# Reshaping a minibinder against PTS sugar transporter subunit IIA

The starting design was a 70-residue minibinder that laid two helices against a Eubacteriales PTS sugar transporter subunit IIA.

Target sequence: MIIDAEPFKDKEELFLYISEKFEETGIVSDKVAFKQSLDSRESLGPTYMGEFIAIPHGKCKEVIKPGVGFIRCKDSFIYRSGEEEGPVKYIFVLAIIDNQADNSHLRILATLSGYLVREEFVELIANAQSYEELLNGIDQLEK

Starting binder: RNFLRIVERFLALTPHDAESLGEAYEFIDEVYRTVVEQLRGSISDEELERLRELVRRARDRAEEYFEALQ

Predicted complex (target, then binder):
């Protein structure tokens, strides 16, 4: 989780940042390959979700630790995604392994859609001060 | 706050993230179930009907997309 990052100039800078961080932390084995997978998915259709949210995702065999990363920016920046654009402050990045006919990322996306429709979750991601606080808040939403 | 727009955009992912019509249906149905469950008690009948319309449109779009690939 990255809390209160400086806003990015554009989507390209965000994708470079994500790919670098994911390589540094061992989530992906090759930042260039992951960056290309992010760009490839963007070419198919937008990942801008409205309400200051973007969900970039990349699928490649260089993903070592599949999962969801979260970035909150101090201020929003314009995210141009396909034919859509708008302000983004909250980024949920999915790293997806390309090694089998597994649709677990679709279940993750569906779960995320369910959280993002709740104002309690939106307030949580806006205000959490740590990964532990975020996880505890998510657990409370499940009750 | 504008949950119908968010759901619509998540449902628009299916042509690009699903590898088959079957996977697209499963995703669309799971989005519907999850959203209804998360909003239980706070969703109006009108909002629920609009959500169902978004689901129907998403299923139709997925059918068109996968037919066009043949």
């Amino acid at each position: 989780m990255i809390i209160d990052a400086e806003p990015f100039k554009d989507k390209e800078e965000l994708f470079l940042y994500i790919s670098e961080k994911f390589e540094e932390t061992g989530i992906v084995s090759d930042k260039v390959a992951f960056k290309q997978s992010l760009d490839s998915r963007e070419s198919l259709g937008p990942t801008y979700m409205g309400e200051f949210i973007a969900i970039p995702h990349g699928k490649c065999k260089e993903v070592i630790k599949p999962g969801v990363g979260f970035i909150r920016c101090k201020d929003s920046f314009i995210y141009r995604s396909g034919e859509e654009e708008g302000p983004v402050k909250y980024i949920f990045v999915l790293a997806i392994i390309d090694n089998q006919a597994d649709n677990s990322h679709l279940r993750i996306l569906a779960t995320l859609s369910g959280y993002l429709v709740r104002e309690e979750f939106v307030e949580l991601i806006a205000n959490a001060q740590s990964y532990e606080e975020l996880l505890n808040g998510i657990d409370q939403l499940e009750k | 706050r504008n949950f119908l727009r968010i759901v619509e955009r998540f449902l628009a992912l299916t042509p690009h993230d699903a590898e088959s019509l079957g996977e697209a249906y499963e995703f669309i149905d799971e989005v519907y179930r999850t959203v209804v469950e998360q909003l239980r008690g706070s969703i109006s009948d009108e909002e629920l009907e609009r959500l169902r319309e978004l689901v129907r449109r998403a299923r139709d779009r997925a059918e068109e997309y996968f037919e066009a690939l043949q």

On the binder's first helix, F10 sat among the target's hydrophobic M49, I55, L109, L112 and L116, while D17 and the nearby loop residue E19 formed salt bridges. The second helix followed the target helix running from H105 to V117.

None of these binders was made or assayed, so all structures and binding effects are predictions. Each mutant was built from the best design so far, called the reference, and compared with it.

## 1. L13G and E30Q

The binder's L13 rested on target I55 and L109, and its E30 on target R107 and A110. With both substitutions, binding was expected to decrease, and the reference stayed.

Q30 kept the same neighbors, but G13 offered only a backbone hydrogen bond to target R41. Glycine removes hydrophobic surface and destabilizes helices, making it the likelier culprit.

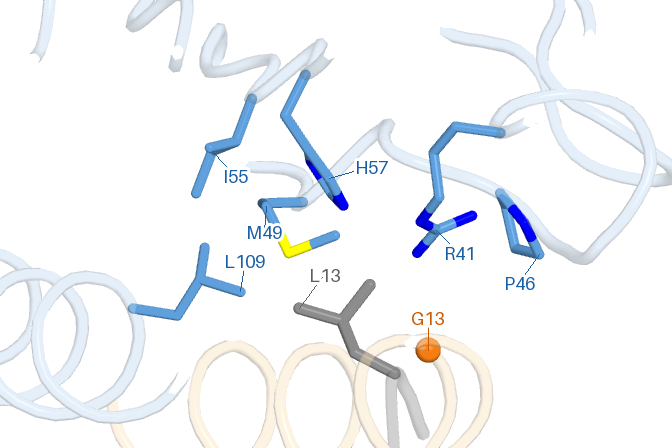
L13G near target R41, I55 and L109, with the old side chain in gray, the new in orange and target residues in blue. Only one of the repeated predictions is pictured each time, with dashes for its possible hydrogen bonds; the description keeps to bonds found in a majority of the models.

## 2. D17T and E19W

The binder's D17 formed a salt bridge with target R41 and a hydrogen bond with H57, while E19 paired with target K59. Swapping in both substitutions left predicted binding about the same, and neither was kept.

T17 touched target L106 and hydrogen-bonded to H105 through its backbone. W19 spread over target K59, N99, Q100 and H105 and bonded to the D102 backbone. These contacts may have offset the lost salt bridges.

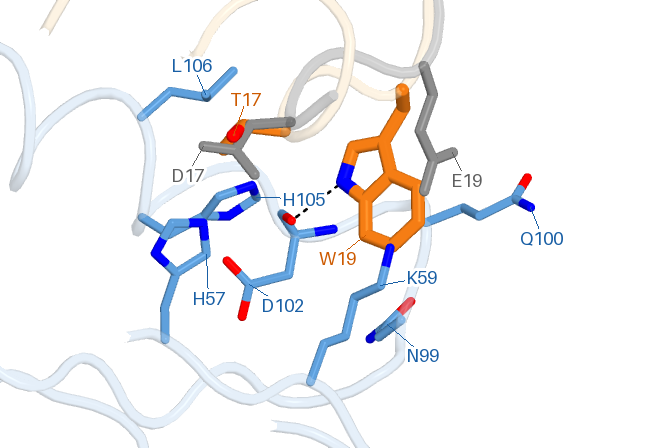
D17T and E19W beside target H57, K59, H105 and L106.

## 3. A18S and E23K

The binder's loop residue A18 grazed target L106, and E23, on the second helix, grazed target N103 and L106. This mutant was likely a far poorer binder and was discarded.

It could not be placed reliably on the target. Such faint original contacts do not explain so large an effect.

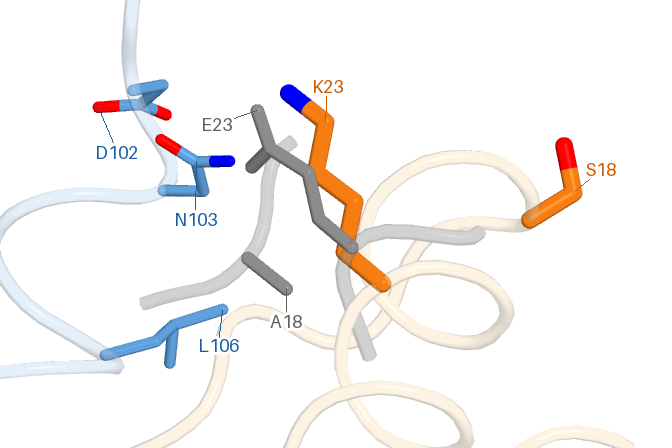
A18S and E23K near target D102, N103 and L106.

## 4. V31Y and L39F

On the second helix, V31 touched target A110 and L39 touched target V117. Against the reference, the pair sharply lowered predicted affinity and was dropped.

No dependable binding arrangement emerged. Aromatic rings may have been too bulky where the helices met, though either substitution could have been responsible.

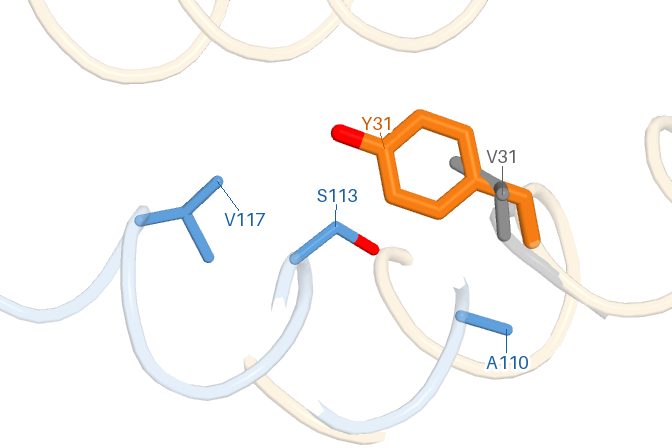
V31Y facing target A110, S113 and V117.

## 5. R9K and H16Y

The binder's R9 lay against target Y48 and M49 and formed a salt bridge with E84. H16 touched target L44 and G45 and hydrogen-bonded to the L44 backbone. The models suggested that this mutant might well bind more tightly, and it became the reference.

K9 retained target M49 and E84. Y16 gave up the hydrogen bond but covered target R41 as well as L44 and G45. The larger ring plausibly helped, although its effect was not separated from the lysine's.

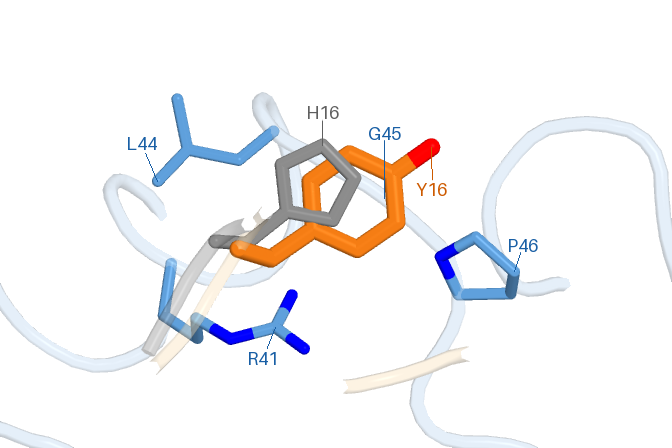
H16Y beside target R41, L44, G45 and P46.

## 6. I6R and F27K

The binder's I6 touched target E51, while F27 covered target L106, L109 and A110. Together, the substitutions appeared in the models to disfavor binding strongly, and they were rejected.

R6 gained a salt bridge to target E51 and a hydrogen bond to the L116 backbone. K27, however, reached only target L106, and the binder's L13 lost target M49 and L109. Putting a charge on this hydrophobic patch probably cost more than the polar bonds returned.

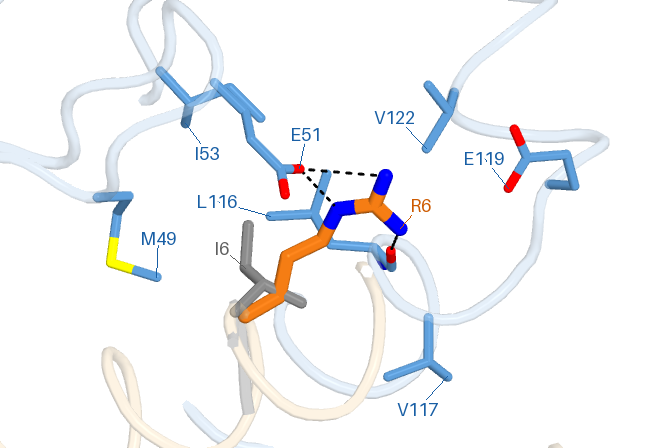
I6R near target E51 and L116.

## 7. A18Y and V31D

The binder's A18 only brushed target L106, and V31 sat against target A110. With these substitutions, binding was expected to fall, so the reference stood.

Y18 leaned on target L106, and D31 traded A110 for a hydrogen bond to target S113. The binder's L13 also lost target I55. Burying a carboxylate is costly, which may have outweighed the new bond.

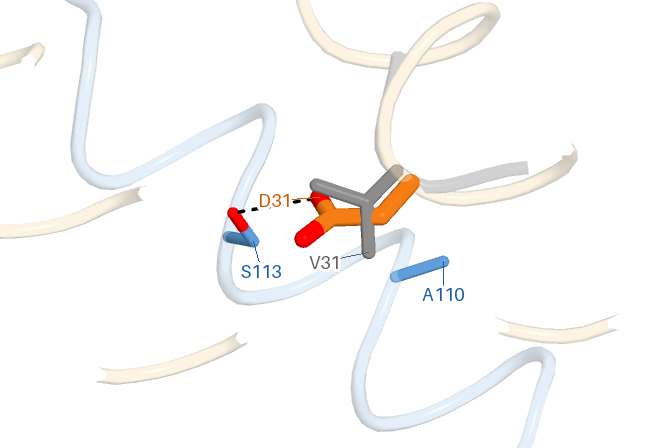
V31D beside target A110 and S113.

## 8. F3G and F10E

The binder's F3 touched target V117, and F10 nestled among target M49, I55, L109, L112, S113 and L116. Swapping in glycine and glutamate gave a far weaker predicted binder, which was set aside.

Its position on the target was uncertain. A charge in the hydrophobic pocket was the obvious suspect, but the loss of F3 could also have contributed.

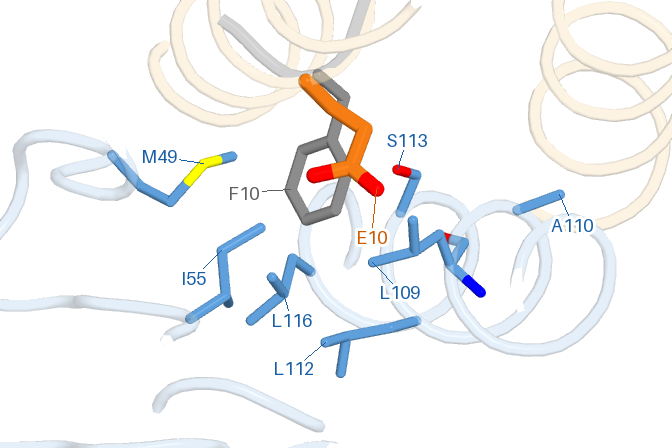
F10E among target M49, I55, L109, L112 and L116.

## 9. F3L and A18M

The binder's F3 rested on target V117, and A18 lay just within reach of target L106. The mutant was likely a poorer binder than the reference and was not kept.

L3 still met target V117, and M18 settled against target L106. The binder's I6 shifted from target E51 to M49, which L13 no longer touched. These rearrangements offered no clear explanation.

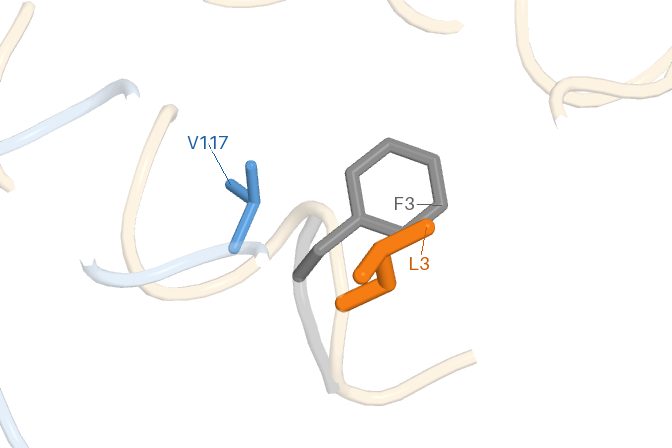
F3L next to target V117.

## 10. I6L and Q38S

The binder's I6 contacted target E51. Q38 lay along target G114 and R118, hydrogen-bonding to the arginine. The pair kept predicted affinity near baseline, and the reference was retained.

L6 met target M49 and L116. S38 kept both neighbors but moved its hydrogen bond to the target G114 backbone. Each seemed to exchange one workable fit for another.

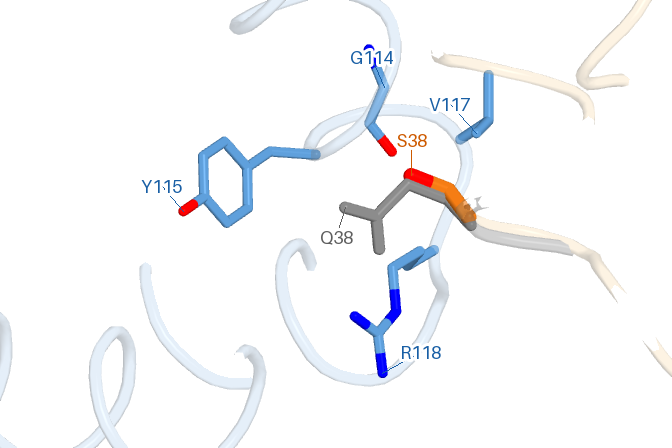
Q38S beside target G114 and R118.

## 11. I6L and F27V

Here the substitution at I6, next to target E51, accompanied one at F27, which spanned target L106, L109 and A110. The models indicated that this mutant might well bind less tightly, and it was dropped.

L6 again met target M49 and L116, but V27 retained only target L106. Since I6L had been tolerated alongside Q38S, F27V was the likelier cause. Neither valine nor lysine matched the ring's reach, suggesting that this site needed a broad hydrophobic side chain.

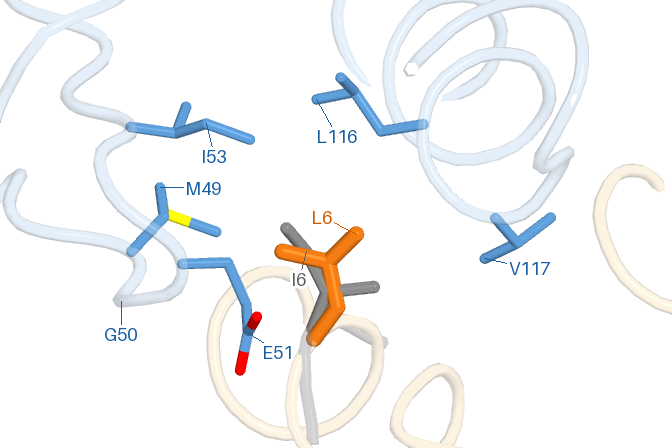
I6L near target M49, E51 and L116.

## 12. E8R and E30M

The binder's E8 had no lasting contact with the target, and E30 touched target A110 in the reference. Taken together, the substitutions appeared to favor predicted binding, and this mutant became the reference.

M30 lay across target L106 and R107, and the binder's E23 also gained L106. Methionine likely suited the leucine and the arginine's hydrocarbon stem. R8 stayed off the interface, though an indirect contribution remained possible.

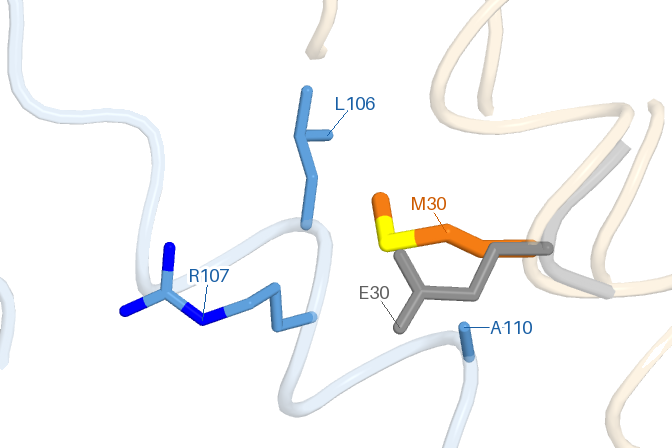
E30M beside target L106, R107 and A110.

## 13. R5V and V31A

The binder's R5 skimmed target E51, and V31 met target A110. Once both were replaced, binding was expected to decrease greatly, and the reference stayed.

V5 made no steady contact, while A31 still touched target A110. The binder's I6 moved from target L116 to E51, and E23 lost target L106. Alanine may have underfilled its space, but the contacts hardly explained the size of the drop.

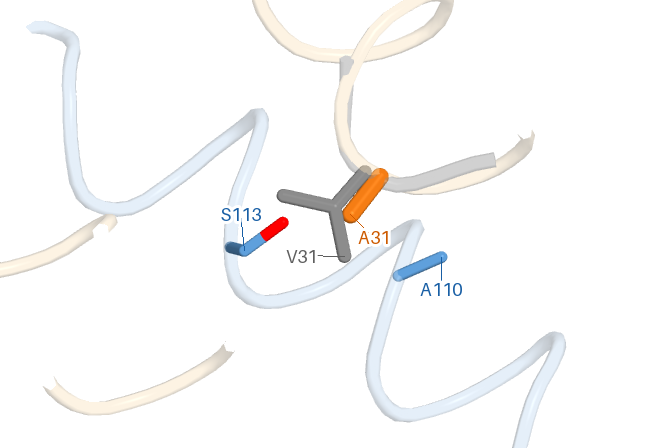
V31A facing target A110 and S113.

## 14. D17N and T34I

The binder's D17 engaged target R41, H57 and H105, while T34 lightly touched target A110, T111 and G114. With the pair swapped in, the mutant was predicted to bind much like the reference and was not adopted.

N17 lost the salt bridge but kept its hydrogen bonds to both histidines and touched target L109. I34 rested on target A110 and T111. Again, the charge at position 17 seemed replaceable.

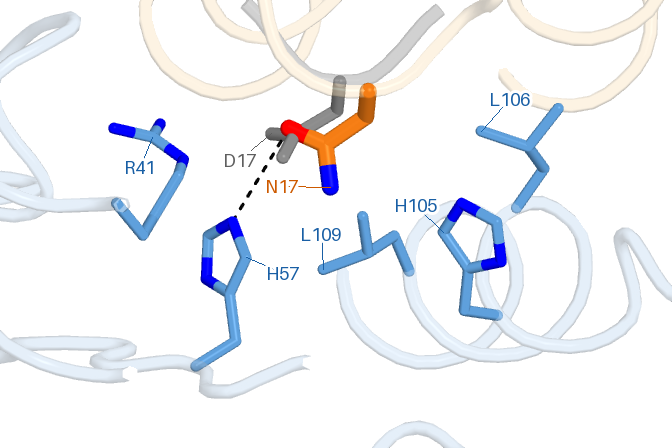
D17N near target R41, H57, H105 and L109.

## 15. K9Q and V31Q

The binder's K9 touched target M49 and paired with E84, and V31 contacted target A110. This mutant was likely a poorer binder, so both original residues stayed.

Q9 kept target M49 and bonded to the Y48 backbone, but lost the salt bridge. Q31 touched target S113 instead of A110. Either change could have mattered, although every mutant replacing V31 had now fared worse in the models.

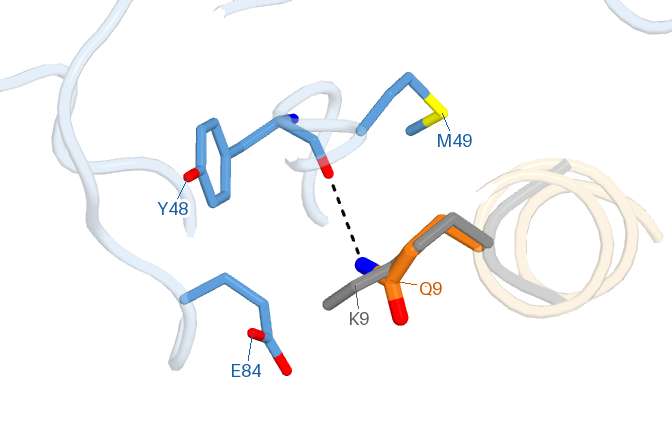
K9Q beside target Y48, M49 and E84.

## 16. T34S and Q38S

The binder's T34 grazed target A110, T111 and G114, while Q38 touched target G114 and hydrogen-bonded to R118. Relative to the reference, the two serines raised predicted affinity, and both were carried forward.

S34 hydrogen-bonded to the backbone of target A110, and S38 to that of G114. Short hydroxyl side chains may have fitted snugly along this helix. Q38S had brought no gain with I6L, hinting that T34S or the combination mattered.

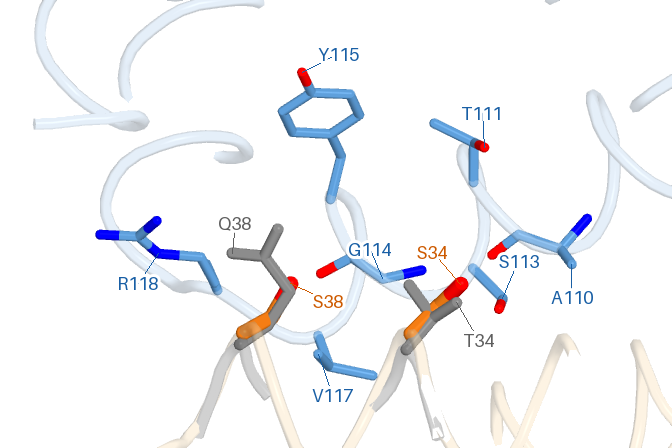
T34S and Q38S along target A110, T111, G114 and R118.

## 17. D17A and S34H

The binder's D17 bonded to target R41, H57 and H105, and S34 to the target A110 backbone. The models suggested that this mutant might well bind as tightly as the reference, which remained in place.

A17 kept only its backbone bond to target H105, and H34 lay against target A110 and T111. The binder's Y16 gained a hydrogen bond to the target L44 backbone, perhaps compensating. Neither original side chain appeared indispensable.

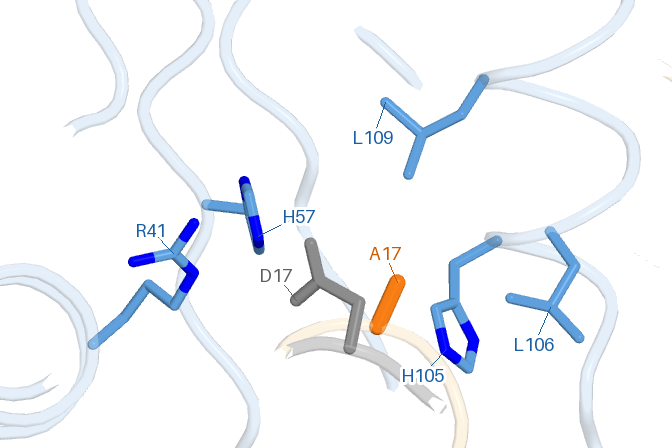
D17A near target R41, H57 and H105.

## The resulting design

The best design was mutant 16, carrying E8R, R9K, H16Y, E30M, T34S and Q38S. It was predicted to bind far better than the start, with a confidently modelled interface.

Final binder: RNFLRIVRKFLALTPYDAESLGEAYEFIDMVYRSVVESLRGSISDEELERLRELVRRARDRAEEYFEALQ

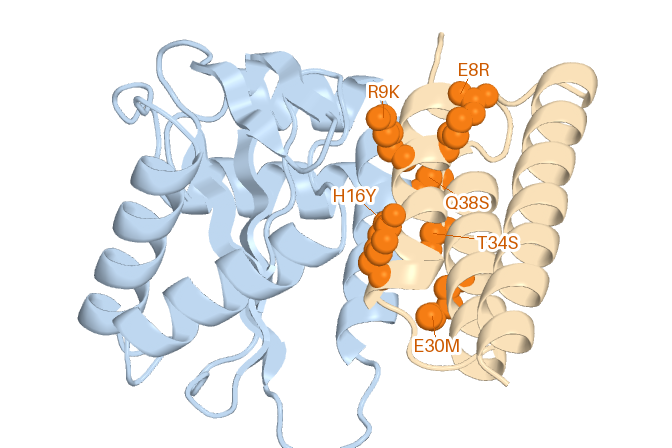
The final complex, with the target in pale blue, the binder in pale orange and side chains that differ from the start as orange spheres.

## What this target wants

The predictions favored a hydrophobic center: binder F10 and L13 against target M49, I55 and L109, the broad ring of F27 over target L106, L109 and A110, and a modest valine at position 31. Binder F3, V35 and L39 gathered around target V117.

Around that center, they favored designs with tyrosine at binder position 16 over target R41 to G45, methionine at 30 across target L106 and R107, and a positive charge at 9 facing target E84. Serines at 34 and 38 suited the target's helical backbone, although histidine at 34 was tolerated. Binder position 17 accepted several small side chains without its salt bridge.

The models argued against shrinking or charging the central hydrophobic residues, and new polar bonds did not rescue such mutants. Mutants altering binder A18 also consistently lost predicted affinity, for unclear reasons. Because substitutions came in pairs, each single-position preference remains an inference.